# Editing a minibinder against a HigA antidote protein

The target is a HigA-family addiction module antidote protein from Actinomycetes, or possibly one domain of it: MLDHPARADTRLGRQYRLAQATGLPQTRISEIARGKRAITIDTALRFSKALGVDDRFWINVQTDYDLEVERDLHADELAKVTELVAS

The starting design is an 82-residue minibinder: ELTFKKIIKKAAKSKDPKIAALGSVLEDLVEQVDDARKAKIYLRVLKRNSGDIYEEFVEVANNEEDDDEEEEEEEEEEEEEE

Modelled complex:
Amino acid sequence: MLDHPARADTRLGRQYRLAQATGLPQTRISEIARGKRAITIDTALRFSKALGVDDRFWINVQTDYDLEVERDLHADELAKVTELVAS
Amino acid sequence: ELTFKKIIKKAAKSKDPKIAALGSVLEDLVEQVDDARKAKIYLRVLKRNSGDIYEEFVEVANNEEDDDEEEEEEEEEEEEEE
């Protein structure tokens, strides 16, 4: 109460506050932070609103990450994919 | 050495509370696994989607005149050690 809002120093305290702001369970936020749970669109919109960024921010972050990982892991397989409509 | 991860960490300590809150959440959500790739992507998307906020992150990270004490002493690889 007396502390400035920006003084949440621990990871657990910050996750708790994000959970309160988003209305999501703290365990879901913890799982996302540990990489055990993907961010759904509902969660992404809630995070974006809570943090005051564009609604597409978290969706774009997850999509760009997934694209880079897939490209790196499966580049040769993806190169075999052909266009449905040639030329 | 100014890495994407360090930019986010310095943003978490910004005097601007909106920048600090976003930086803190980004730092928390950067898993220990693959954190360098995540940090790069976070900043790239931030630049694309919210260029003004991205510029604030970069300016906070590059500001050496007033914010030295909150920037680097606490954590990382000390270049000037042994």

The site is mostly helical. Binder helix 2 meets a hydrophobic patch around target L51, F57 and W58, with target R14 at its edge. Binder helix 3 runs from target F57 past V61 and Y65, alongside the acidic D64, E68 and D72.

All structures and binding outcomes here are computed, not measured. Each design is compared with the reference, meaning the best design so far.

## R37H and V45Q

What happens when binder helix 3 takes R37H and V45Q together?

Predicted binding is weaker. Binder R37 originally lies against target Y65 and forms salt bridges with E68 and D72, while binder V45 nestles among target F57, N60, V61 and D64. The edited binder cannot be placed reliably. Lost charge or misplaced polarity could be responsible, but neither edit is isolated.

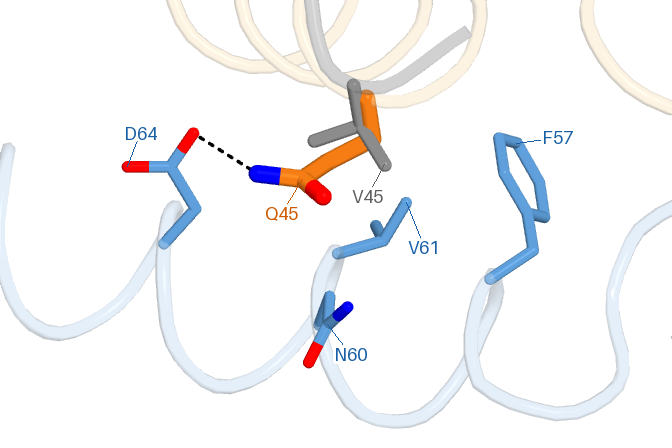
V45Q beside target F57, N60, V61 and D64, with the old side chain gray, the new one orange and target residues blue. These views use one predicted model apiece and draw its polar contacts as dashes; only those that persist from model to model count as bonds in the text.

## K40R

Does K40R, which keeps a positive charge on helix 3, matter?

Computed binding goes up. The lysine only grazes target E68, whereas arginine forms a salt bridge with it, probably helped by its longer reach. Binder L29 also gains contact with target I32. K40R is carried forward.

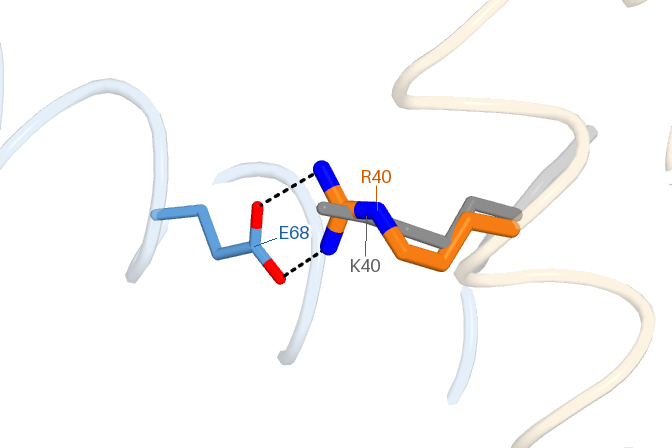
K40R beside target E68.

## N49L

How does N49L, a polar-to-hydrophobic edit on helix 3, fare?

Predicted affinity is far lower. The asparagine lightly brushes target D54, R56, F57 and N60, and leucine leaves no trustworthy pose. Such faint contacts do not explain so large a loss.

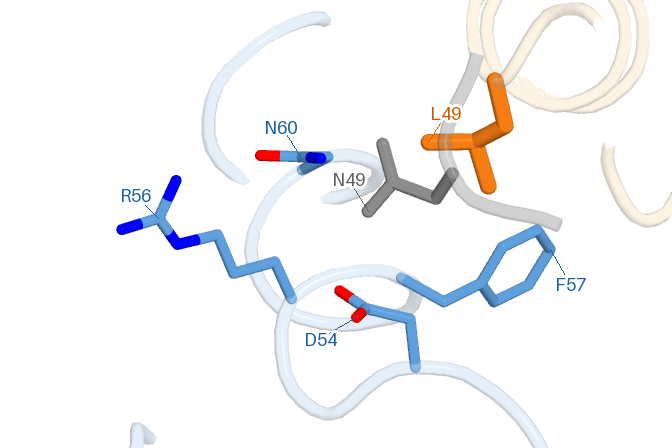
N49L with target D54, R56, F57 and N60.

## V45I

What does V45I do by adding a carbon on helix 3?

It is predicted to be strongly deleterious. Valine rests against target F57, N60 and V61, but with isoleucine the binder's placement becomes uncertain. The space may be too snug for a larger branched side chain.

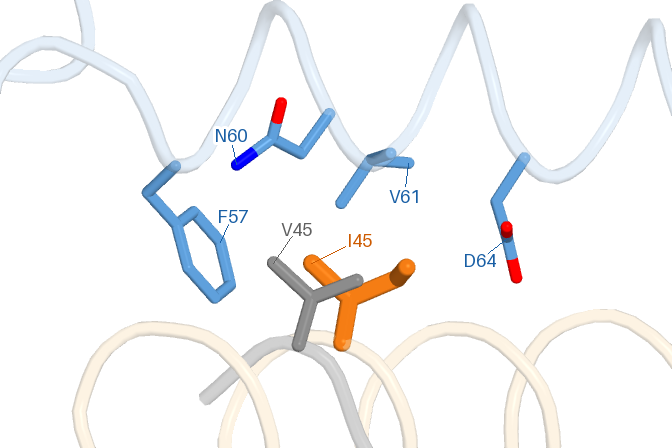
V45I among target F57, N60, V61 and D64.

## Q32E

What follows when Q32E puts an acid on helix 2?

Predicted binding is stronger. Glutamate keeps the glutamine's contacts with target A33 and R34 and adds a salt bridge to target R11. Its similar shape and negative charge seem to suit this arginine-rich edge. Q32E joins the reference.

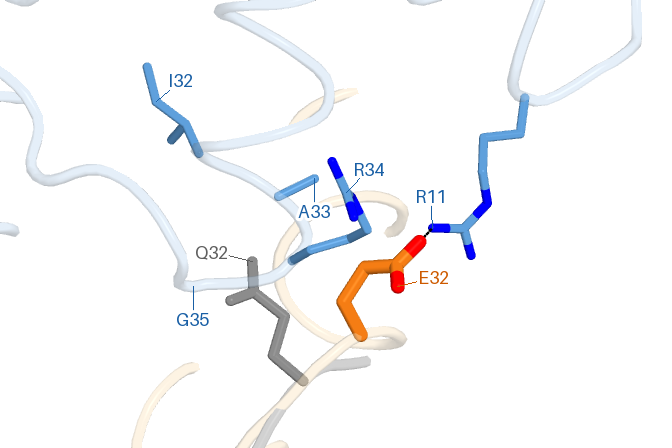
Q32E near target R11, A33 and R34.

## Y42F

Does removing a hydroxyl from helix 3 with Y42F make a difference?

Computed binding goes down. Phenylalanine retains the contact with target V61 and adds Y65, but the binder shifts. Despite gains that include a salt bridge from binder R48 to target E68, binder V25 and L26 lose target L18 and F57, respectively, and binder D34 loses its hydrogen bond to target Y65. The hydroxyl may favor the original seating.

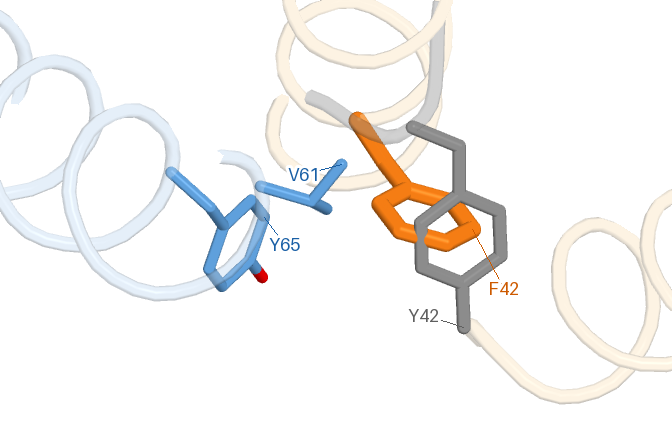
Y42F with target V61 and Y65, the old binder laid onto the new pose.

## N49L with E32 present

What does N49L do now that the reference carries Q32E?

Predicted binding is again much weaker. Here binder N49 hydrogen-bonds to target N60, and the leucine design has no dependable placement. Losing that bond may contribute, though the earlier drop occurs without it.

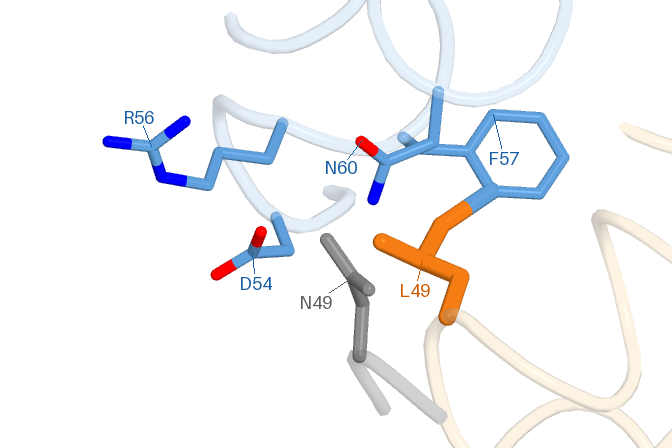
N49L beside target D54, R56, F57 and N60.

## D28E

How does the longer acid of D28E perform on helix 2?

The edit is predicted to be neutral. Aspartate already touches target R11 and forms a salt bridge with R14. Glutamate keeps these, adding a salt bridge to target R11 and a hydrogen bond to Q15. The cost of ordering a more flexible side chain may offset the gains, and binder D28 stays.

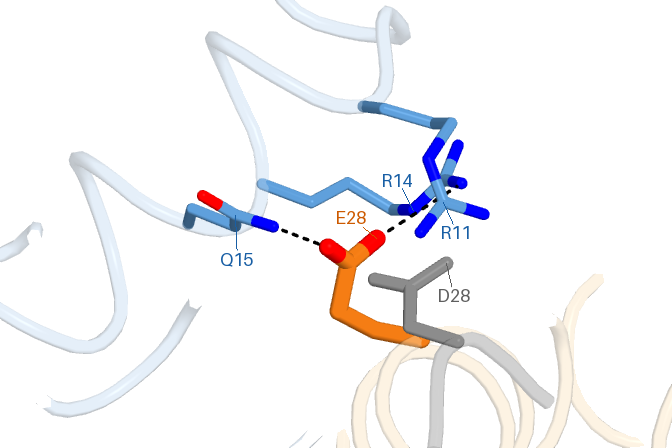
D28E with target R11, R14 and Q15.

## L22Y and R44H

What comes of pairing L22Y on helix 2 with R44H on helix 3?

Computed binding goes down sharply. In the reference, binder L22 leans on target L51 and V53, and binder R44 forms salt bridges with target D64 and E68. No reliable pose emerges afterward. Crowding by tyrosine, loss of charge, or both could be the cause.

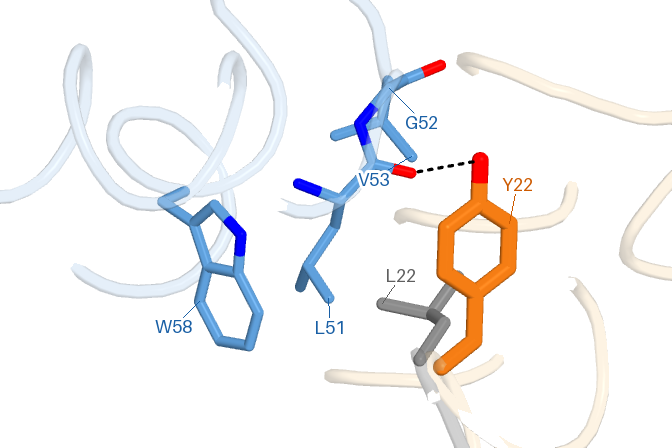
L22Y near target L51, G52, V53 and W58.

## L22V

What if L22V shortens that helix 2 side chain?

Predicted affinity is lower. Valine still meets target L51 and V53, and binder N49 and S50 gain contacts with target D54, so the contacts offer no clear explanation. Leucine may simply fill the space better.

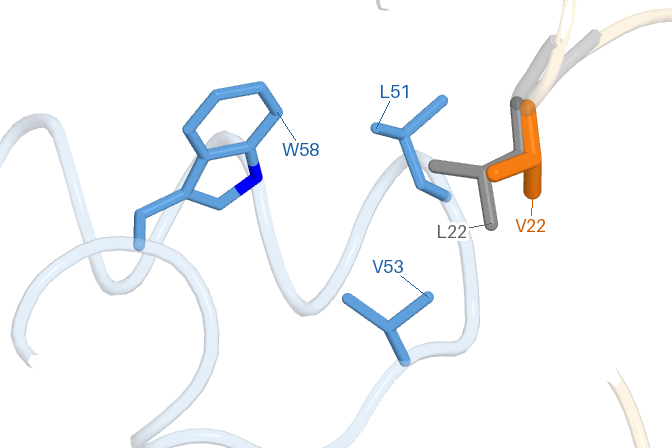
L22V beside target L51, V53 and W58.

## L46A

What is the effect of trimming a helix 3 leucine with L46A?

Predicted binding is far weaker. Leucine presses against target F57, while alanine scarcely reaches F57 or V61. The binder moves and makes other contacts, but its D34 and R37 lose hold of target Y65. The leucine appears to help position the whole helix.

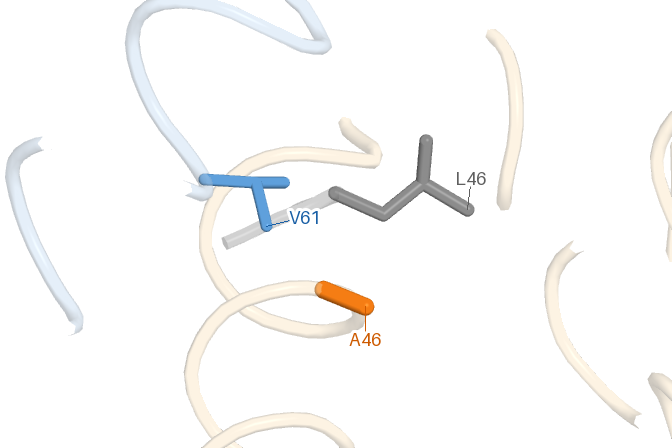
L46A with target V61, the old binder laid onto the new pose.

## L46V

How does the intermediate size of L46V compare?

It too is predicted to be highly deleterious. Valine contacts target V61 instead of F57, and the pose shifts. Binder N49 gains a hydrogen bond to target D64, but binder L22 and D34 lose target V53 and Y65, respectively. Both replacements suggest that leucine's reach matters.

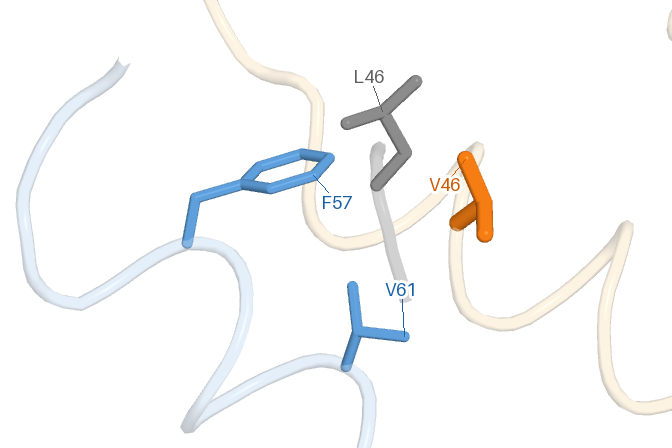
L46V with target F57 and V61, the old binder laid onto the new pose.

## L29F

What happens when L29F brings an aromatic ring to helix 2?

Predicted affinity is higher. Leucine touches target I32, A33 and W58; phenylalanine gives up I32 but reaches target I29 and F47, plausibly filling the hydrophobic pocket more fully. Binder K38 and S50 also gain hydrogen bonds to the backbone of target A33 and D54, respectively. L29F is kept.

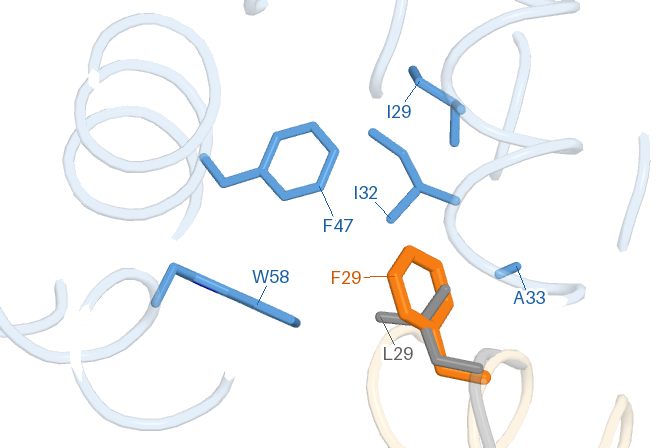
L29F among target I29, I32, A33, F47 and W58.

## N49L with F29 present

How does N49L behave once L29F is in the reference?

Computed binding is about unchanged. Leucine trades the hydrogen bond to target N60 for packing across target D54, R56, F57 and N60, while binder S50 loses its hydrogen bond to target D54 and binder I53 leaves target V53. Only L29F separates this design from the previous N49L design, so firmer anchoring by binder F29 may make the edit tolerable. The reference keeps N49.

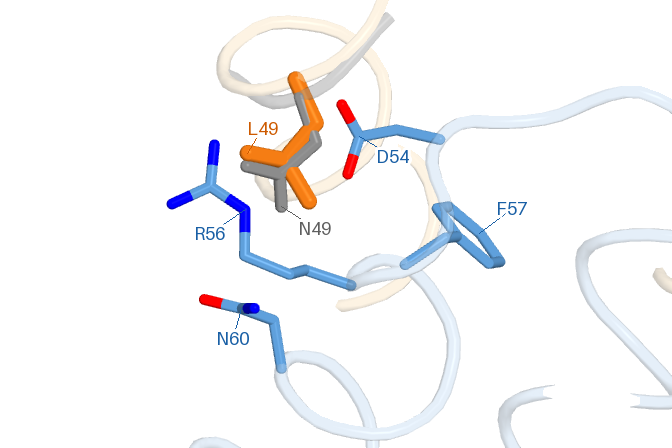
N49L near target D54, R56, F57 and N60.

## F29Y

What does F29Y do by adding a hydroxyl to the helix 2 ring?

Predicted binding is weaker. Tyrosine keeps target A33, F47 and W58 but contacts I32 in place of I29, and binder K38 loses its hydrogen bond to the target backbone. The polar hydroxyl probably sits poorly in this oily pocket.

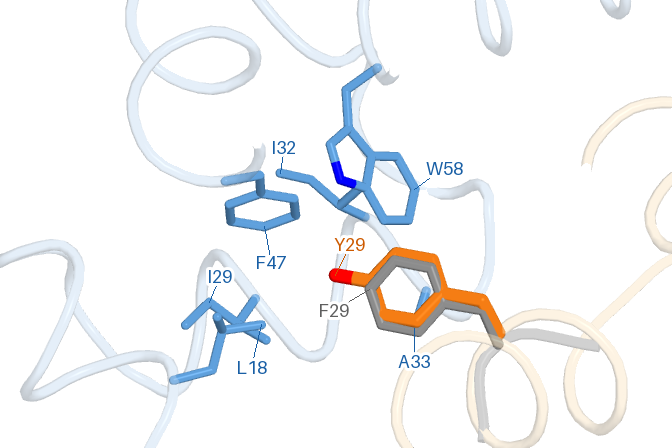
F29Y among target L18, I29, I32, A33, F47 and W58.

## E1S and S50D

What results from E1S at the binder's N-terminus with S50D in the loop after helix 3?

Computed binding goes up. Position 1 has no lasting target contact before or after. Aspartate preserves the hydrogen bond that binder S50 makes to the backbone of target D54 and adds packing against target V53 and D54, although some contacts elsewhere lapse, including binder V25 with target W58. S50D is the edit at the interface, but its contribution is not isolated. Both are carried forward.

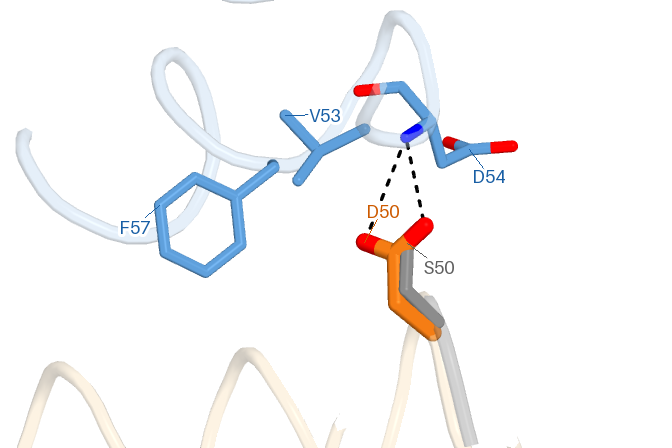
S50D beside target V53, D54 and F57.

## E32A

Does E32A, which removes a helix 2 charge, alter the prediction?

Predicted affinity stays about level. Alanine still meets target A33 and R34 but loses the salt bridge to R11. Binder V25 regains target W58, while binder I41 loses target V61. Despite the earlier gain from Q32E, the bridge seems dispensable in this setting. Binder E32 remains.

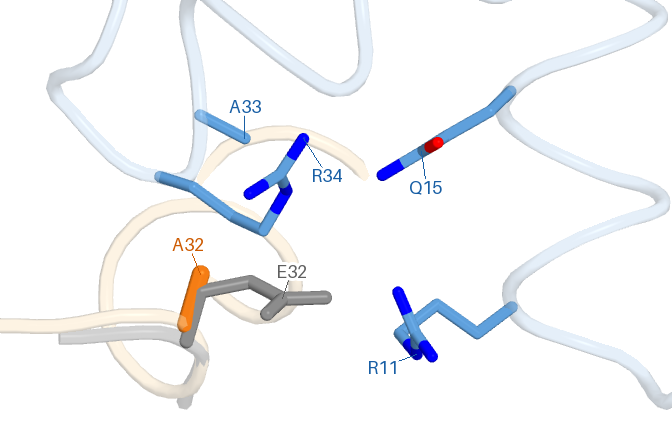
E32A with target R11, Q15, A33 and R34.

## L26K

How does the binder respond when L26K adds a positive charge to helix 2?

Predicted binding is much weaker. Leucine lies against target F57 and W58, whereas lysine finds no steady partner. Binder F29 also loses target W58, and binder E32 loses target A33 and its salt bridge to R11. A charged side chain likely cannot settle on this aromatic surface.

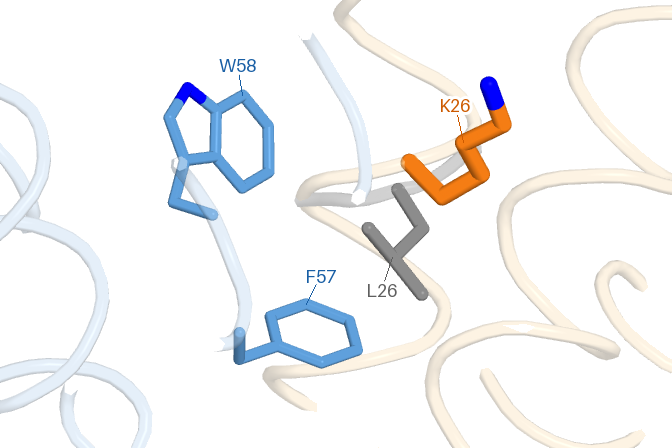
L26K beside target F57 and W58.

## The final design

The best design overall carries E1S, L29F, Q32E, K40R and S50D, and has a confidently modelled interface and far stronger predicted binding than the start: SLTFKKIIKKAAKSKDPKIAALGSVLEDFVEEVDDARKARIYLRVLKRNDGDIYEEFVEVANNEEDDDEEEEEEEEEEEEEE

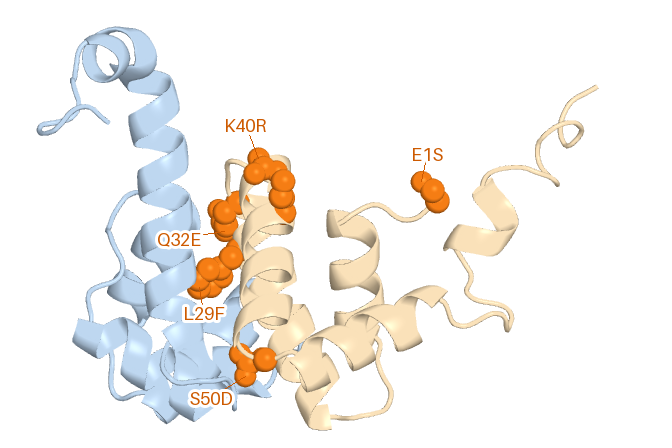
The final complex, with the target pale blue, the binder pale orange and side chains that differ from the start as orange spheres.

## What this target wants from a binder

The predictions favor a closely fitted hydrophobic center. Binder L22 covers target L51 and V53, binder L26 and L46 meet target F57, and binder F29 reaches target I29, F47 and W58. Binder I41, Y42 and V45 gather around target V61, with tyrosine preferred to phenylalanine at 42 and valine to isoleucine at 45.

Around that center, they favor complementary charge. Binder R37, R40, R44 and R48 face the acidic strip of target D64, E68 and D72, while binder D28 and E32 face target R14 and R11. This latter edge is forgiving, as neither adding nor removing a salt bridge to target R11 necessarily changes computed binding. Binder D34, K38, N49 and D50 supply hydrogen bonds.

The predictions argue against shortening binder L22 or L46, placing lysine at 26 or adding a hydroxyl to F29. Leucine at binder position 49 is neutral at best, and its cost depends on the rest of the interface.